# Design review: a minibinder for a DUF3567 protein

The starting design was a 72-residue helical minibinder that could not be placed with confidence on its target, a DUF3567 domain-containing protein from unclassified Betaproteobacteria. No binder here was made or tested; all structures and binding effects were predicted.

Target sequence, possibly one domain of the protein: MNVMYNSENYYVVEFLPGRRGIELVDKTMGRAGFLEGAVELKFRASMADLAAGEPSVESVDEFLGHYDALLTNSVAFH

Starting binder sequence: MREIIKELLEEAEELLERIYEQRGGGESSKSYLMRYVKLFDRVEKATDEEEEREVIRLASILIKIYRRALNQ

In silico complex, binder last:
């Protein structure tokens, strides 16, 4: 299990090294989405670009917010 | 108490990894991940002995939940 990002609002994790797929969690709304395939590749590239610059919690959280439409409700947060 | 909490988190992480290996990224796996994220945030915010005891209790419950999930 590799935690890629953790803020007050978002949590990003991959579970199996060499396996594909990222889980993105919106802690505020209690929603999550499994990013795979082309979406995962785009997400990884965007995160790498952010990390290569001077990222802040505010800029990373704003970026992650663009993925909100891909997330679904989780029963654990209700 | 921080060493006990660390051991419980490591156990919960191992069990959660096994759940994801067993089930993939389906709806039930999201539910188990959400529980861990909530626990982890409580651990990071725990600043006194009472909060640490509560975290230990919650972590122990989560481990039991994860073990049951793996036996189903």
């Amino acid at each position: 299990m590799n935690v890629m990002y953790n803020s007050e609002n978002y949590y990003v994790v991959e579970f199996l090294p060499g396996r594909r797929g990222i889980e993105l969690v919106d802690k505020t709304m209690g929603r999550a989405g499994f990013l795979e395939g082309a979406v995962e590749l785009k997400f990884r590239a965007s995160m790498a670009d952010l990390a290569a610059g001077e990222p802040s919690v505010e800029s990373v959280d704003e970026f992650l917010g663009h993925y909100d439409a891909l997330l679904t409700n989780s029963v654990a947060f209700h | 108490m921080r060493e006990i909490i660390k051991e419980l988190l490591e156990e919960a992480e191992e069990l959660l990894e096994r759940i994801y290996e067993q089930r993939g990224g389906g709806e039930s796996s999201k539910s188990y991940l959400m529980r861990y994220v909530k626990l982890f945030d409580r651990v990071e915010k725990a600043t006194d002995e009472e909060e640490e005891r509560e975290v230990i209790r919650l972590a122990s419950i989560l481990i039991k939940i994860y073990r049951r999930a793996l036996n189903q």

Each trial modified the reference, meaning the best design up to that point. Substitutions always refer to the binder.

## Trial 1: E17R, Y20T and E44N

E17R and Y20T in helix 1 were combined with E44N in helix 2; the original residues had no assignable contacts. The variant was predicted to bind more loosely than the reference. Its placement was also uncertain, leaving the loss unexplained.

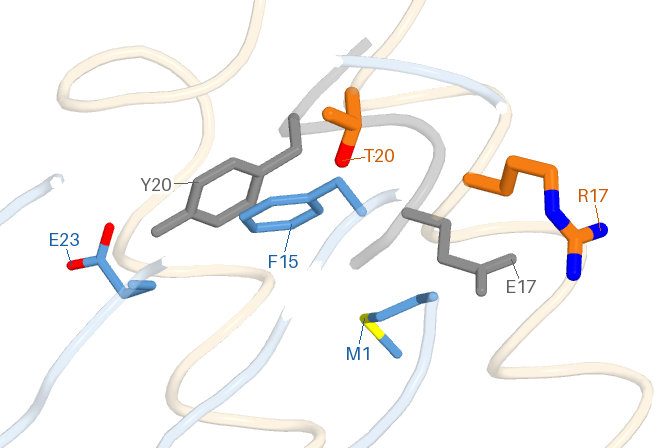
Y20T and E17R near target M1, F15 and E23, with old side chains gray, new ones orange and target residues blue. Here and below, any dashes link polar atoms that lie close in one sampled model; the description keeps to bonds found in a majority of the models.

## Trial 2: Y20I

Y20I replaced the same tyrosine with a branched aliphatic residue. Given this substitution, binding was expected to fall short of the reference. No reliable pose emerged, though the loss suggested that the ring or its hydroxyl was useful.

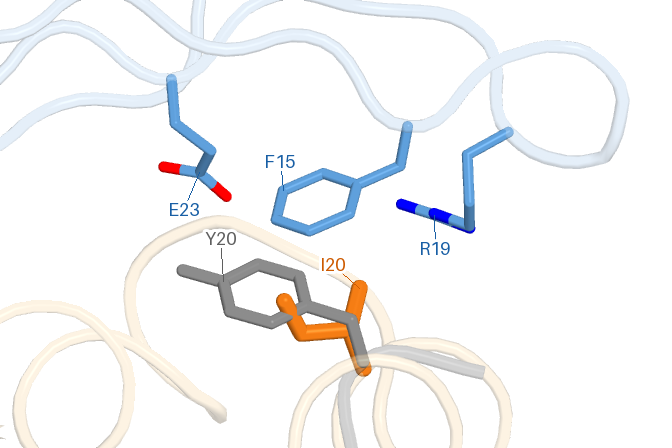
Y20I beside target F15, R19 and E23.

## Trial 3: K30Y

K30Y exchanged a helix 2 lysine, its partners unknown, for an aromatic residue. The predicted verdict for binding was essentially no change. The pose stayed unresolved, and lysine was retained.

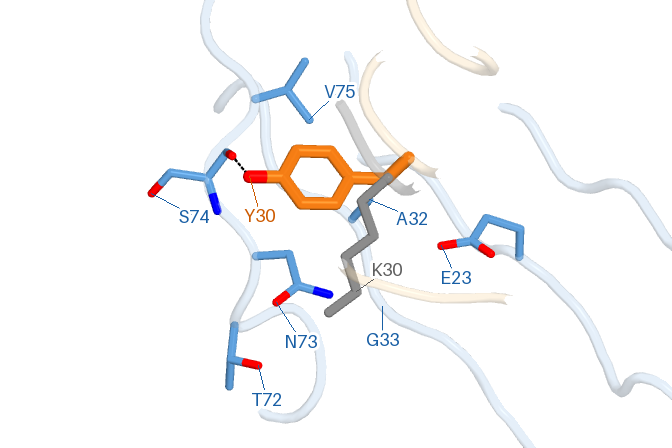
K30Y among target E23, A32, T72 and N73.

## Trial 4: G25P

G25P replaced a glycine with no established contacts in the loop between helices 1 and 2. The variant was predicted to bind more tightly and became the reference. It adopted a definite pose, with P25 against target F34. Proline probably helped by adding nonpolar surface, stiffening the loop, or both.

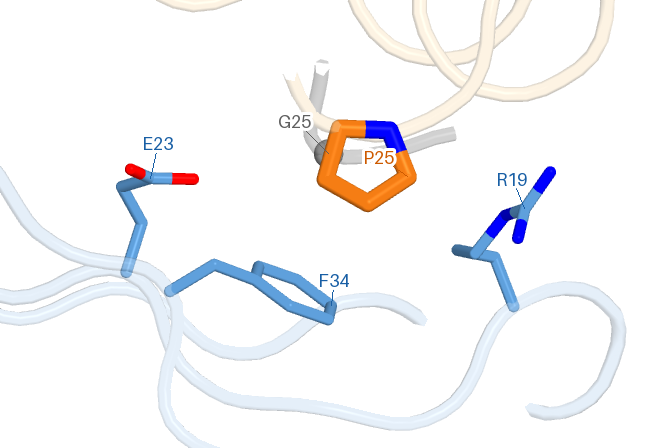
G25P with target R19, E23 and F34.

## Trial 5: M34F

M34F altered a helix 2 methionine resting on target V25 and G30. The variant was expected to roughly equal the reference in binding and was set aside. The ring kept both contacts and reached target R31 and A32, while binder Y20 and K30 met target E23, and binder L33 met target V25. These added contacts brought no evident benefit.

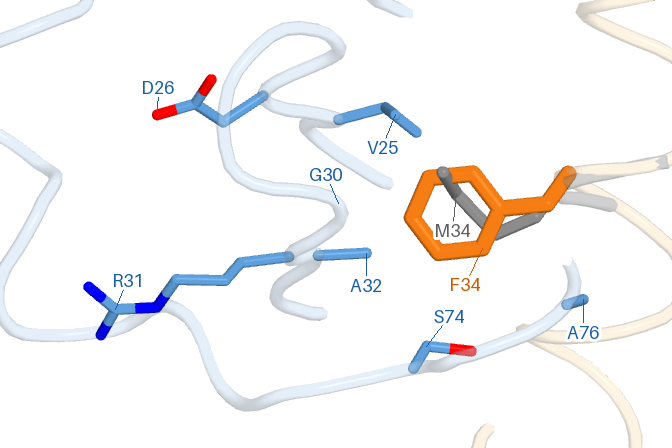
M34F near target V25, G30, R31 and A32.

## Trial 6: K30Y, V37A and S60E

K30Y and V37A in helix 2 accompanied S60E in helix 3. K30 had lain against target A32, hydrogen-bonding to its backbone and to target T72. V37 had touched target Y11 and K27, while S60 had no consistent target partner.

With these introduced, the predicted verdict was severely impaired binding. The pose became uncertain. Losing the lysine's hydrogen bonds or the valine's bulk could have been responsible, but the effects were not separated.

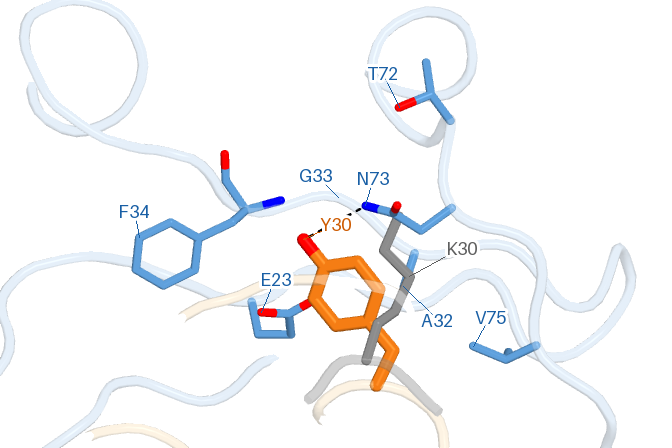
K30Y beside target E23, A32, F34 and T72.

## Trial 7: E27L, M34F and K38M

E27L, M34F and K38M all fell in helix 2. E27 had contacted target V75, M34 had covered target V25 and G30, and K38 had made no lasting contact. Modelled binding was tighter than the reference, and all three were carried forward.

L27 met target N73, binder F34 added target V75 and A76 to the methionine's contacts, and M38 lay against target K27. Binder K30 traded its hydrogen bonds for a salt bridge to target E23, which binder Y20 also reached, while binder F40 left target Y11. Removing a positive charge near target K27 may have helped. Since M34F alone had been neutral, the gain probably required at least one of its companions.

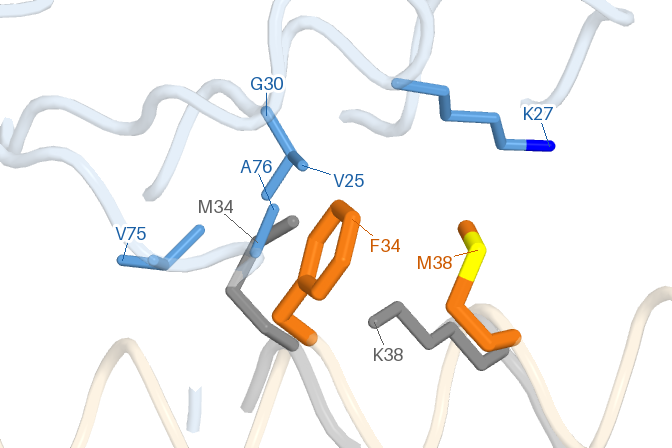
M34F and K38M with target V25, K27, G30, V75 and A76.

## Trial 8: K30R, L33A and Y36F

K30R, L33A and Y36F also changed helix 2. K30 had paired with target E23 amid target A32, G33, F34 and N73. L33 had covered target V13, E23 and V25, and Y36 had touched target M1.

Given these substitutions, binding was expected to fall far short of the reference. No dependable pose remained. Alanine may have left a hydrophobic gap, or arginine may have fitted the lysine's site poorly; the lost tyrosine hydroxyl could also have mattered.

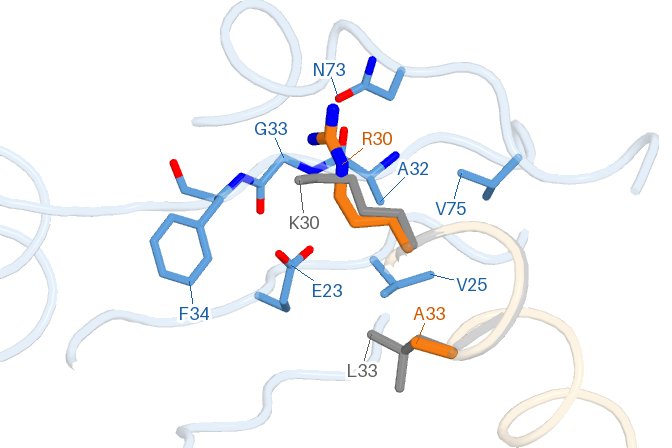
K30R and L33A, overlaid on the earlier design's pose, near target E23, V25, A32 and F34.

## Trial 9: E17I, E21R and F34S

E17I and E21R in helix 1 came with F34S in helix 2. E17 had hydrogen-bonded to the backbone of target M1, E21 had grazed target R19, and binder F34 had spanned target V25, G30, V75 and A76.

The computed verdict was a large impairment of binding, and the variant could not be reliably placed. Small, polar serine seemed ill suited to that nonpolar patch, although isoleucine also removed a hydrogen-bonding side chain and arginine reversed a charge near target R19.

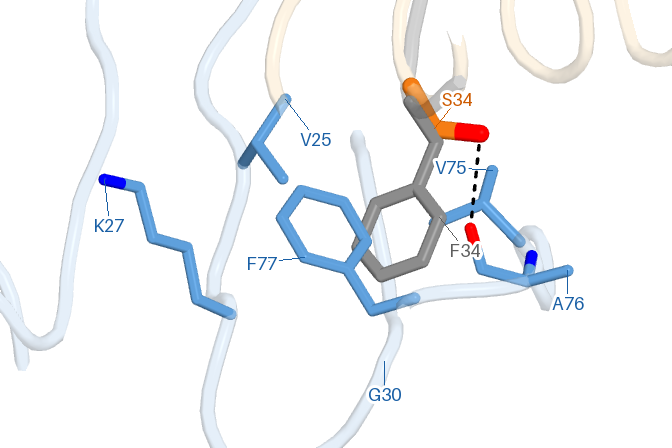
F34S facing target V25, G30, V75 and A76.

## Trial 10: V37Y

V37Y enlarged the helix 2 valine seated against target Y11 and K27. Predicted binding was far looser than the reference. Tyrosine kept both neighbors, and binder L33, F40 and E44 gained contacts with target Y11, V3 and N6, respectively. However, binder D41 lost its salt bridge to target K27, and binder L33 and F34 lost target V25 and G30, respectively. The bulky ring probably shifted the helix out of a better fit.

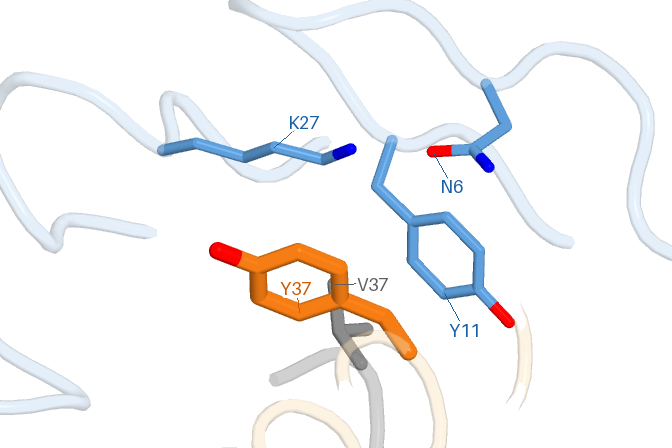
V37Y beside target N6, Y11 and K27.

## Trial 11: S31R

S31R lengthened a helix 2 serine that had touched the target's terminal H78. The variant was expected to surpass the reference in binding and replaced it. Arginine hydrogen-bonded to the backbone of target S74 and lay along target V75 and F77, while binder L16 and E17 gained target F15. Its long aliphatic stem and hydrogen-bonding tip likely suited the target's C-terminal loop.

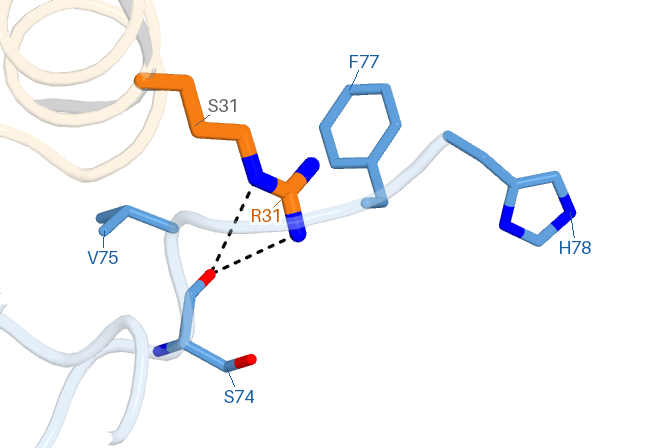
S31R with target S74, V75, F77 and H78.

## Trial 12: L16D and L33V

L16D changed a helix 1 leucine contacting target M1 and F15; L33V shortened the helix 2 leucine over target V13, E23 and V25. With both introduced, the predicted verdict was greatly impaired binding. The pose was no longer clear. A charge beside nonpolar residues, reduced reach toward the target's strands, or both could explain this.

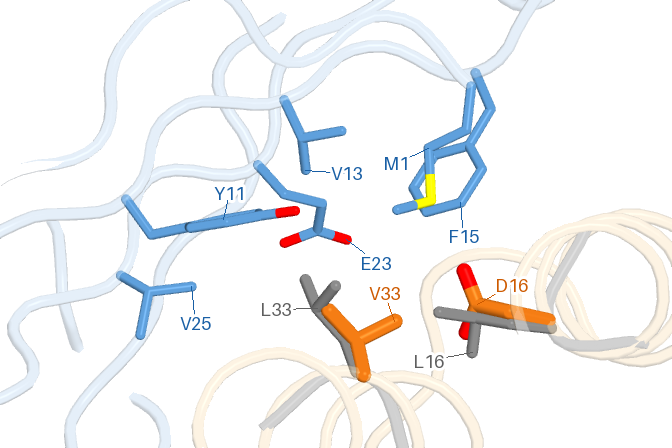
L33V and L16D, superimposed on the earlier design's pose, near target M1, V13, F15 and V25.

## Trial 13: E13K, E17D and L27R

E13K and E17D in helix 1 joined L27R in helix 2. E13 had touched target M1, E17 had engaged target M1 and F15, and L27 had rested on target N73. The variant was modelled as binding much more loosely than the reference.

K13 and D17 retained target M1, but R27 only brushed target N73 and S74. Binder P25 gained target R19, while positions 16 and 17 lost target F15. Binder R31 lost its hydrogen bond to target S74, and binder K45 its salt bridge to target E8. Such scattered losses suggested that the whole binder had shifted.

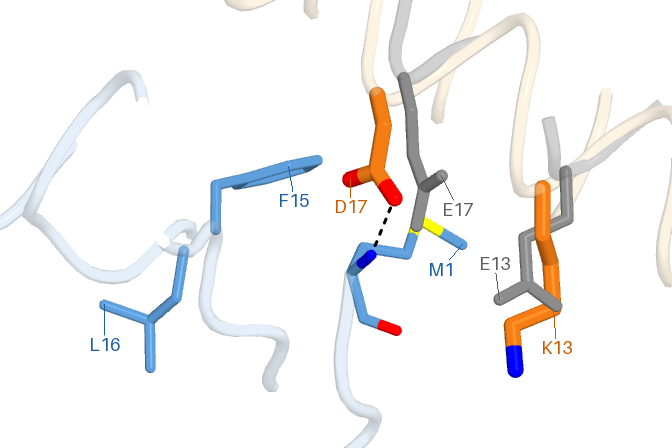
E17D and E13K near target M1, F15 and L16.

## Trial 14: E17D

E17D alone shortened the glutamate that touched target F15 and hydrogen-bonded to target M1. Binding was expected to about match the reference, and glutamate stayed. Aspartate preserved the backbone hydrogen bond and packing at target M1 without reaching target F15. That contact appeared dispensable here, implicating E13K, L27R or the combination in the previous loss.

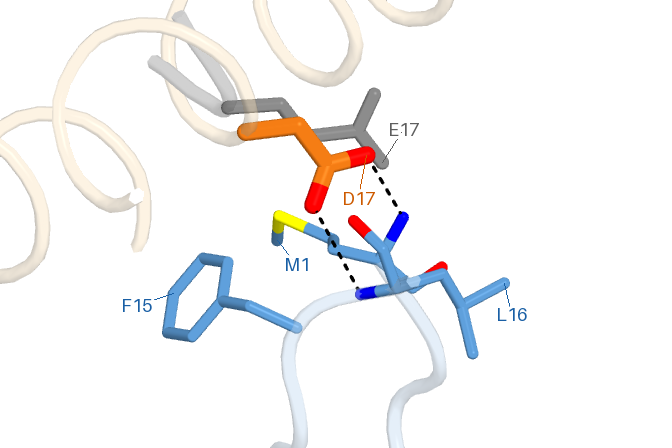
E17D beside target M1, F15 and L16.

## Trial 15: I4R and F40Q

I4R changed a helix 1 residue with no persistent target contact, and F40Q a helix 2 residue that only skimmed target N6. The predicted verdict was improved binding, and both were kept. R4 still had no regular target partner, whereas Q40 hydrogen-bonded to target Y11; binder L33 lost target V25. Replacing an underused ring with a polar partner was a plausible cause, though I4R may have contributed indirectly.

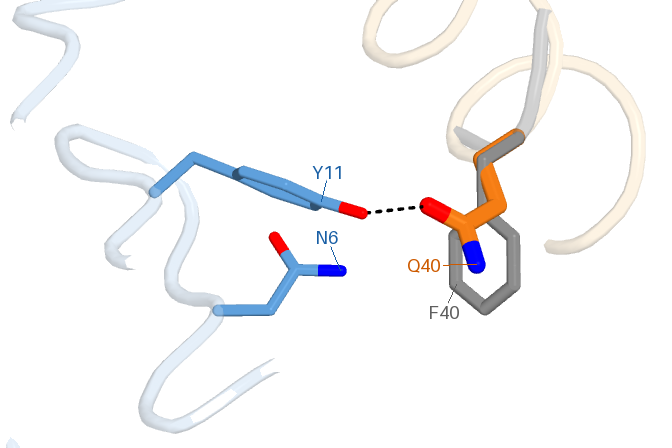
F40Q with target N6 and Y11.

## Trial 16: L16W and E21Q

L16W and E21Q altered helix 1, where the leucine had contacted target M1 and F15 and the glutamate had grazed target R19. Computed binding was far looser than the reference. Tryptophan kept both partners, Q21 made no stable contact, and binder Y20 gained target R19. The contacts did not explain the loss, though crowding by tryptophan was possible.

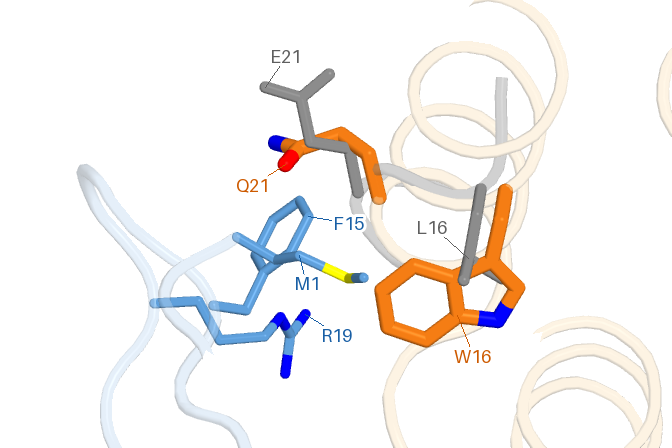
L16W and E21Q near target M1, F15 and R19.

## The resulting design

The best design came from trial 15 and carried I4R, G25P, E27L, S31R, M34F, K38M and F40Q. It was predicted to bind far better than the start, through a confidently modelled interface.

Final binder sequence: MRERIKELLEEAEELLERIYEQRGPGLSSKRYLFRYVMLQDRVEKATDEEEEREVIRLASILIKIYRRALNQ

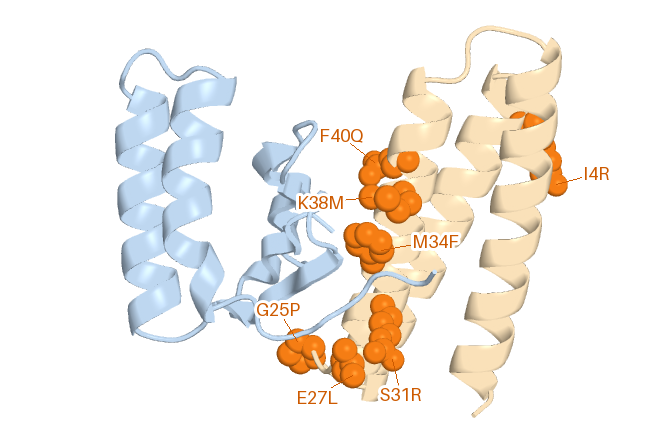
The final complex, with the target pale blue, the binder pale orange and side chains that differ from the start as orange spheres.

## What the target wants from a binder

The predictions favored a hydrophobic center on helix 2: leucine at 33 over target V13, a large nonpolar residue at 34 against target V25 and V75, and compact valine at 37 beside target Y11. L27 and M38 flanked this center, though neither was tried alone. Proline was favored at loop position 25, against target F34.

Polar pairings surrounded the center. Binder Y20 and K30 engaged target E23, binder R31 the backbone of target S74, and binder Q40, D41 and K45 met target Y11, K27 and E8, respectively. On helix 1, the models favored leucine at 16 against target M1 and F15, and accepted either acidic residue at 17.

The clearest substitutions to avoid were V37Y and, on the starting design, Y20I. Combinations that shrank 33, put serine at 34, placed charge or bulk at 16, or made 13 and 27 basic were also strongly disfavored by the predictions, although their individual effects remained unresolved.